Engineer: The target is a HicA family addiction module toxin from Burkholderiaceae: MSKHFSSDKDMHAAIASLVRDGWTHQTKGRGKHPKVIAPNGRAMSYPLTPSDWRAVRNLRRDAARLAALPRGKSRQG

The starting nanobody, numbered sequentially like the target, is: QLQLVESGGGLVQPGGSLRLSCEASGFEYIIGSMGWYRQAPGKQRELVAFILRSGDATYADSVKGRFTISRDNAKNTVYLQMNSLRPEDTAIYYCATYARPLRPGAPVRFYWGKGTPVTVSS

Co-folded model of the target and the binder:
């Protein structure tokens, strides 16, 4: 039984794949967009109802880029 | 502990090709996203390419069209096919991966290999 991440089949599958990769899904009410959080702690929002096919493709590409960034550490210098 | 073993580096002439491999080994780990970073002398370490378990990948602009990242999930191995090599590709290439210990509740962590040098020189 998978969680419902989006009404769009392709967006749902993309988010589900990230969650299997160790990303955290965060549902947001109050007019906010839902988020996925990479293992490095960086987050990105995604549209629950994407307006076109490019939104899903862009999310998949952006997810790889986001996950590749270094974790923000508390270096105060 | 988790170990990342890189291979395939070396000396090559401009225009040449190399194929880097990196195997992530550790019986008590699930390997997630994997990638390649590089550090040239006097420069900061930079992303080269990164690939999710899904196969979705991203590349640095400087290598697009010349480098291809791929992975074999059954072997927990990531590859970097480097074609049309240039002197500015000279660097130490580091494998990196997210991995999660099988222990319940353990966090995903980011691991680095020791690096494999690549020299492109005429």
């Amino acid at each position: 039984m998978s969680k419902h991440f989006s009404s769009d089949k392709d967006m749902h599958a993309a988010i589900a794949s990230l969650v299997r990769d160790g990303w955290t899904h965060q549902t947001k009410g109050r007019g906010k967009h839902p988020k996925v959080i990479a293992p490095n702690g960086r987050a990105m929002s995604y549209p629950l109802t994407p307006s076109d096919w490019r939104a899903v493709r862009n999310l998949r590409r952006d997810a790889a880029r986001l996950a590749a960034l270094p974790r923000g550490k508390s270096r105060q210098g | 502990q988790l170990q990342l073993v890189e291979s395939g580096g070396g000396l090559v002439q401009p225009g040449g090709s190399l194929r880097l491999s990196c195997e992530a080994s550790g019986f008590e780990y699930i390997i997630g996203s994997m990638g390649w970073y590089r550090q040239a002398p006097g420069k900061q370490r930079e992303l080269v390419a990164f690939i999710l378990r899904s196969g979705d990948a991203t590349y640095a602009d400087s290598v697009k069209g010349r480098f291809t990242i791929s992975r074999d999930n059954a072997k927990n191995t990531v590859y970097l096919q480097m074609n049309s090599l240039r002197p500015e590709d000279t660097a130490i290439y580091y494998c990196a991966t997210y991995a999660r210990p099988l222990r319940p509740g353990a966090p995903v962590r980011f691991y680095w290999g020791k690096g494999t040098p690549v020299t492109v020189s005429s």

Analyst: All structures and binding outcomes here are computational predictions, and none has been measured.

Engineer: What does S54H do in the binder's CDR2?

Analyst: S54 only grazes target S17. The candidate scores below the starting design, which remains the parent. Histidine rests more fully against S17, so the contacts don't explain the loss.

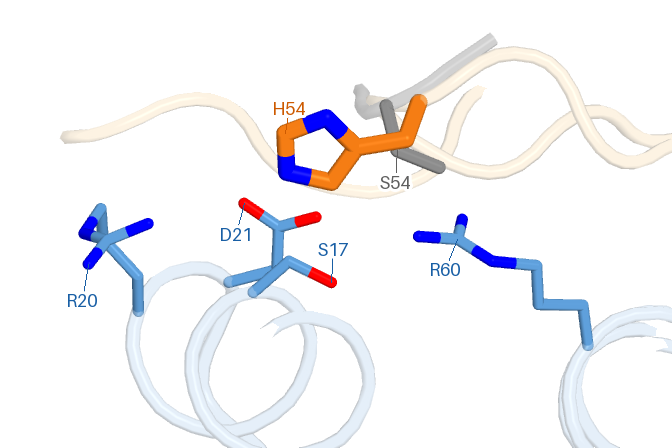
S54H near target S17, R20 and D21, with the old side chain gray, the new one orange and target residues blue. In every panel, a dashed line is a polar contact in that particular model; the text follows the consensus of the predictions, so the two can differ.

Engineer: In CDR1, S33 brushes target D21, while T58 in CDR2 lies against target A64 and R65. What about S33D/T58E?

Analyst: Computed binding goes down sharply, with no reliable pose. Repulsion between the new aspartate and target D21 is plausible, but either mutation could be responsible.

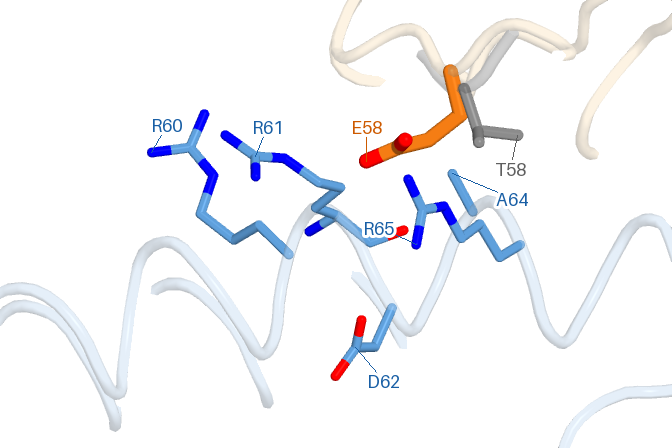
T58E beside target A64 and R65.

Engineer: And D56S/V108Y?

Analyst: D56 in CDR2 forms a salt bridge with target R60, and V108 in CDR3 touches target P39. This scores below the parent, and its placement is uncertain. Removing the charge or enlarging the valine could account for that.

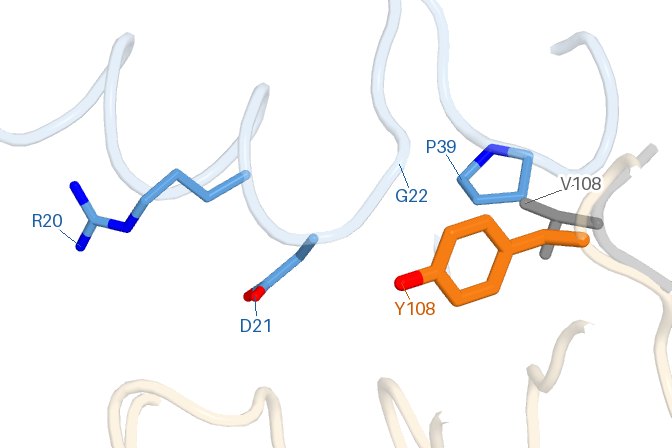
V108Y near target G22 and P39.

Engineer: How does L52V/Y98K fare?

Analyst: L52 in CDR2 rests on target A64. Y98 in CDR3 contacts target P39, N40 and A67, hydrogen bonding to N40 and the A67 backbone. The candidate scores far below the parent, without a dependable pose. Shortening the leucine and putting a charge in the ring's place may each disturb nonpolar packing.

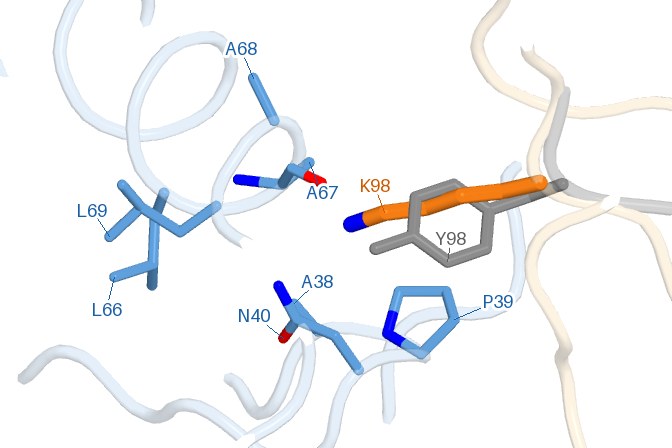
Y98K with target P39, N40 and A67.

Engineer: In CDR2, F50 covers target A67 and A68, and R53 leans on target D21. What happens with F50L/R53Q?

Analyst: Computed binding goes down steeply, and no convincing complex emerges. Leucine may cover the small alanines less well than a flat ring, though the arginine's charge disappears too.

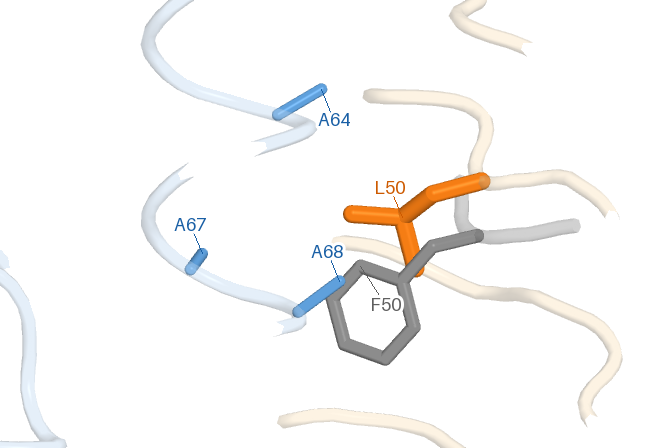
F50L beside target A67 and A68.

Engineer: What about T58V/R103G?

Analyst: T58 meets target A64 and R65, whereas R103 in CDR3 has no lasting contact. Computed binding is essentially unchanged, so the parent stays. Valine, similar in shape to threonine, keeps both contacts, suggesting the hydroxyl is dispensable. The glycine finds no steady partner.

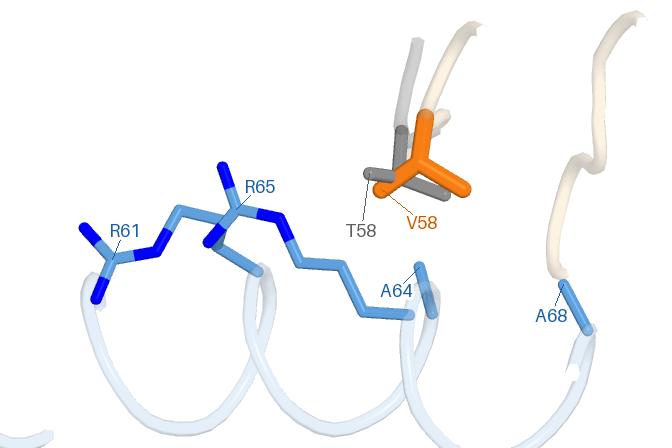
T58V next to target A64 and R65.

Engineer: I30 in CDR1 makes no steady contact with the target. What does I30R do?

Analyst: Computed binding goes up, and this becomes the parent. The arginine forms a salt bridge with target D21. Reaching the target probably outweighs sitting near the like charge of target R20.

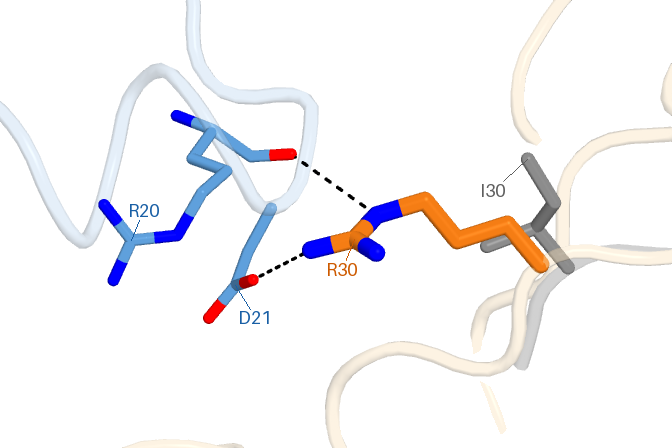
I30R with target R20 and D21.

Engineer: And T58D/F110R?

Analyst: T58 still sits against target A64 and R65, and F110 in CDR3 has no regular partner. The pair scores far below the parent and cannot be placed reliably. Both candidates with an acid at binder position 58 fare badly, hinting that this spot prefers neutral packing despite the nearby arginine, though neither isolates it.

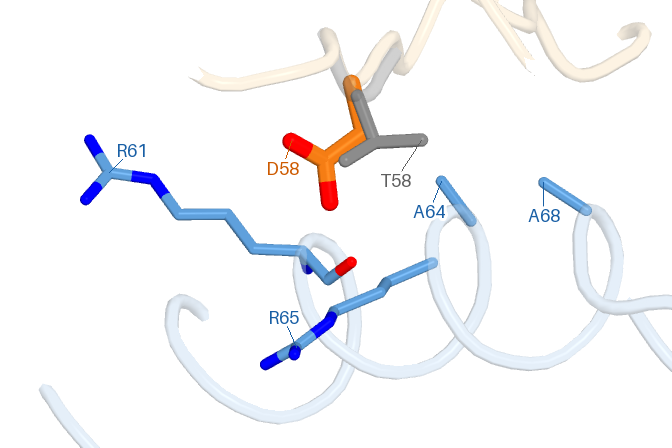
T58D near target R61, A64 and R65.

Engineer: What comes of F50D/Y98W?

Analyst: F50 covers target A67 and A68, while Y98 touches target P39 and A67 and bonds to the latter's backbone. Computed binding goes down heavily, leaving the pose unresolved. Aspartate is probably costly to bury against alanines, and tryptophan's bulk may contribute.

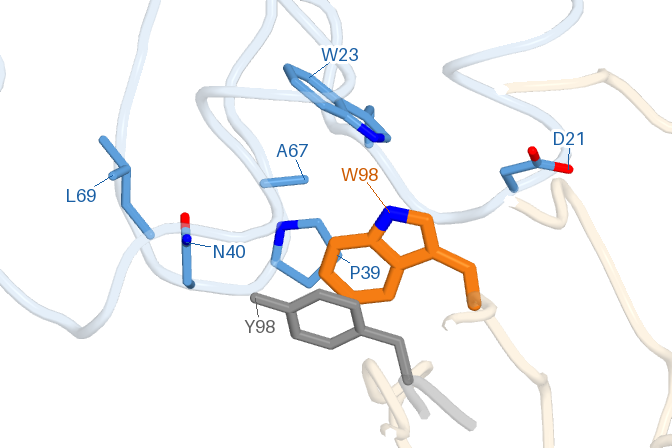
Y98W among target P39, N40 and A67.

Engineer: Y98 has those same contacts, and A57 in CDR2 skims target A64. How about A57Y/Y98S?

Analyst: It scores level with the parent and is not kept. The new tyrosine also just skims A64, and serine makes no steady contact. The binder's Y98 seems less important than its contacts suggest, unless A57Y compensates.

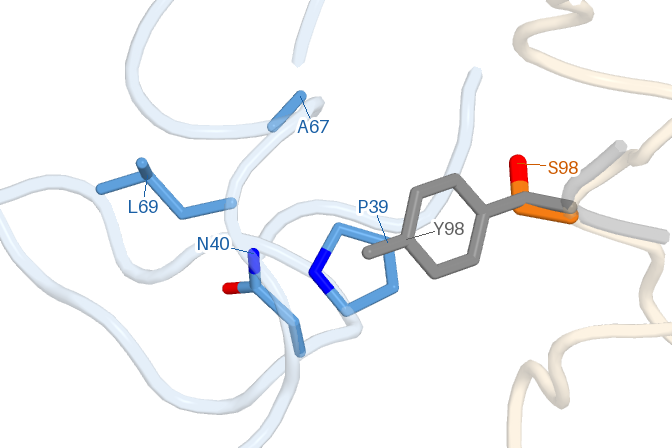
Y98S near target P39 and A67.

Engineer: What does A57T/F110R give?

Analyst: A57 hardly reaches target A64, and F110 has no stable contact. The candidate scores above the parent, and both mutations carry forward. Neither new residue gains a contact, and binder Y98 loses its hydrogen bond to target A67, so the gain is unexplained. It does point to T58D as the likelier problem in T58D/F110R.

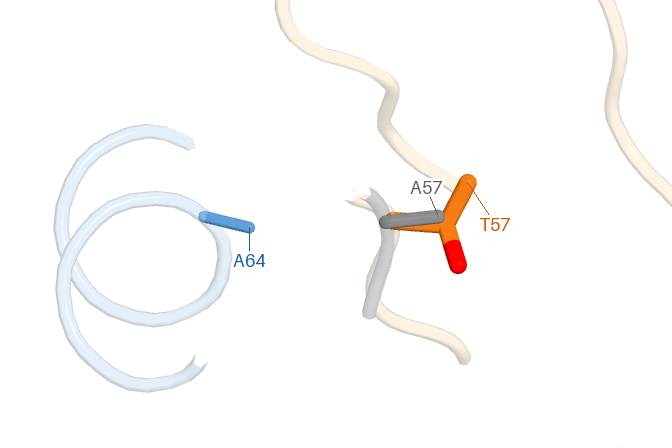
A57T beside target A64.

Engineer: L52 now nestles against target A63 and A64, and T57 brushes A64. What about L52W/T57R?

Analyst: Computed binding goes far down, with no trustworthy pose. Tryptophan may be too large to fit against this helix, although the added arginine could also matter.

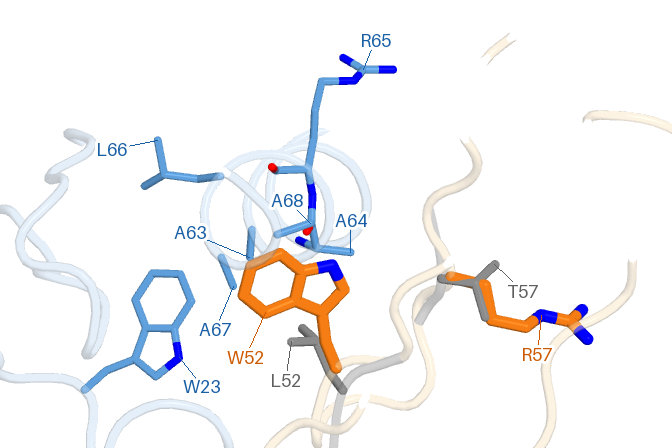
L52W/T57R along target A63, A64 and A67.

Engineer: And R53H/T57W?

Analyst: R53 lies against target D21, and T57 grazes target A64. Computed binding goes up, making this the parent. Histidine packs against target R20 and hydrogen bonds to it, while its backbone bonds to D21. Tryptophan still only grazes A64. A smaller, mostly neutral residue may suit R20 better than arginine does, but the mutations' effects aren't separated.

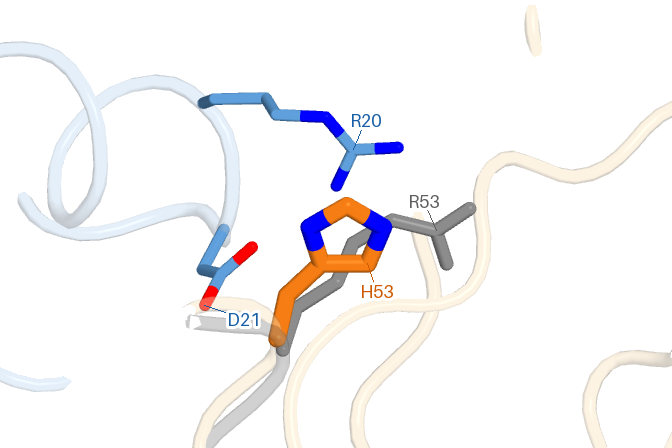
R53H with target R20 and D21.

Engineer: D56 packs against target R60 and pairs with its charge. How does D56F do?

Analyst: It scores far below the parent. Phenylalanine still touches R60 but cannot form the salt bridge. This single mutation suggests that the charge pairing matters, consistent with D56S/V108Y.

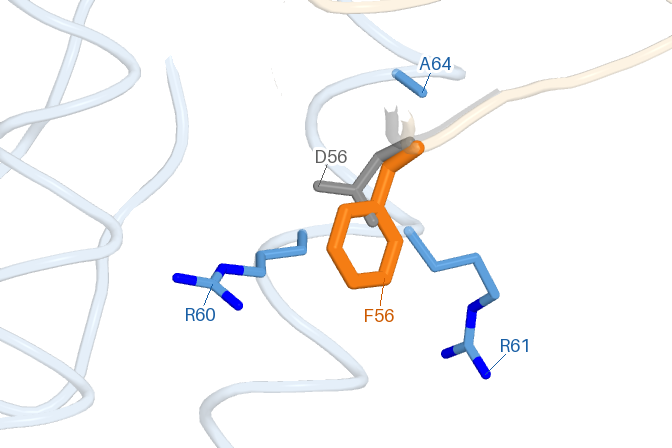
D56F next to target R60.

Engineer: What about G32A/L52I?

Analyst: G32 in CDR1 lightly touches target R20 and D21, and L52 meets target A63 and A64. Small as the changes are, computed binding goes down sharply and the pose is uncertain. There may be no room for alanine's methyl group, or isoleucine's branching may fit the helix poorly.

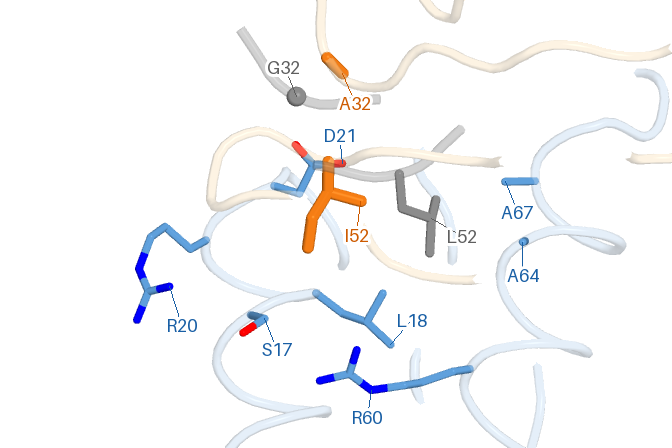
G32A/L52I near target R20, D21 and A64.

Engineer: R30 now rests on target R20, without its earlier salt bridge, and V108 contacts target G22 and P39. What does R30Q/V108H do?

Analyst: Computed binding holds steady, and the parent is retained. Glutamine keeps the R20 contact without the like charge, and histidine sits against target D21 and G22. Both positions appear adaptable, unless opposing effects cancel.

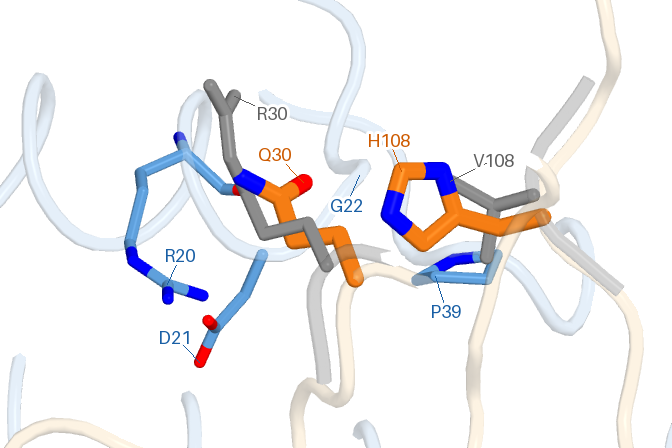
R30Q/V108H with target R20, D21, G22 and P39.

Engineer: And L52K alone, at the leucine lying on target A63 and A64?

Analyst: The candidate scores far below the parent and has no reliable placement. Lysine probably brings an unpaired charge onto a nonpolar patch. This isolates binder position 52 as sensitive, in line with the paired valine, tryptophan and isoleucine candidates.

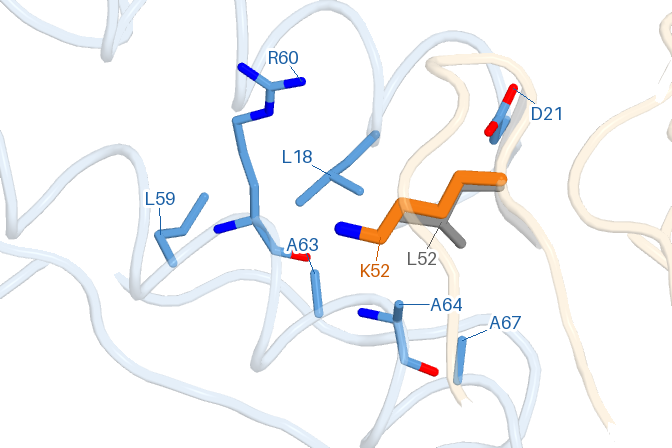
L52K beside target A63 and A64.

Engineer: How does G32H/T58L fare?

Analyst: G32 just reaches target R20 and D21, while T58 lies on target A64 and R65. Computed binding goes down a long way, with no clear pose. Both replacements add bulk, so crowding at either site is possible.

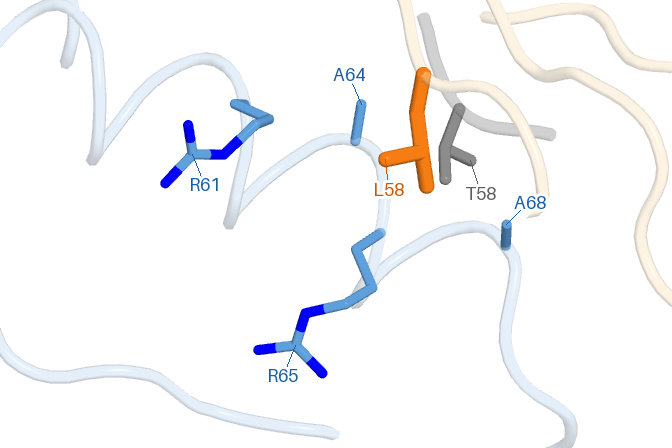
T58L near target A64 and R65.

Engineer: Y98 at this point touches only target P39. What does Y98N do?

Analyst: It scores about even with the parent, which stays. Asparagine hydrogen bonds to the backbone of target A67, and binder R110 to the backbones of target A67, A68 and L69. Meanwhile, binder H53 loses its bond to target D21, and binder V108 leaves target G22. These gains and losses may balance.

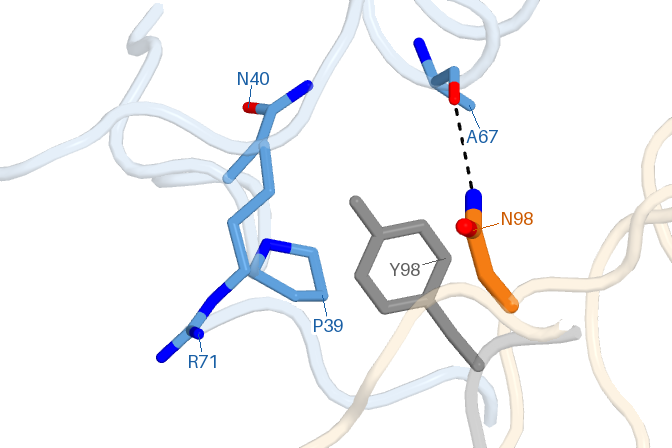
Y98N among target P39, N40 and A67.

Engineer: Which design is best overall?

Analyst: The one carrying I30R/R53H/A57W/F110R relative to the start. It scores far above the starting design, with moderate confidence in its predicted interface: QLQLVESGGGLVQPGGSLRLSCEASGFEYRIGSMGWYRQAPGKQRELVAFILHSGDWTYADSVKGRFTISRDNAKNTVYLQMNSLRPEDTAIYYCATYARPLRPGAPVRRYWGKGTPVTVSS

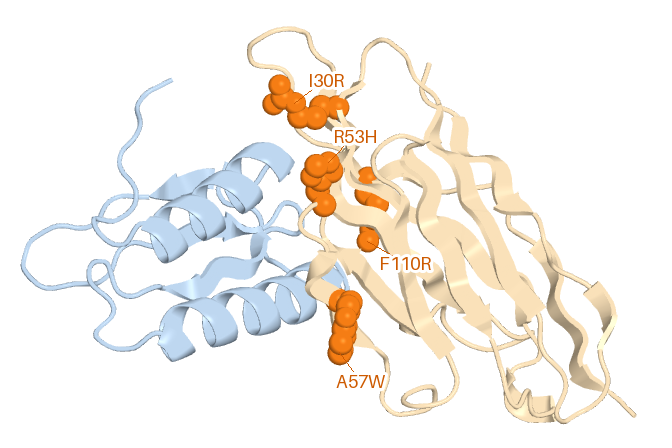
The final complex, with the target pale blue, the binder pale orange and side chains that differ from the start as orange spheres.

Engineer: What does this target want from a binder?

Analyst: The predictions favor close nonpolar packing on the target's alanine-rich helix. Binder L52 covers target A63 and A64, and binder F50 covers target A67 and A68. From the binder's framework, L47 touches A68 and Y37 hydrogen bonds to its backbone. Alongside, they favor a compact neutral threonine or valine at binder position 58, and aspartate at 56 to pair with target R60.

Near target R20 and D21, the better designs offer a long polar side chain at binder position 30 and histidine at 53. Binder positions 98 and 108, near target P39, accept some variety. The mutations at binder 57 and 110 accompany gains without contacts that explain them.

The clearest things to avoid are a charge at binder position 52 and loss of the acid at 56. On the weaker evidence of paired mutations, the predictions also disfavor reshaping L52, replacing the F50 ring, enlarging G32, and putting an acid or a bulkier residue at 58.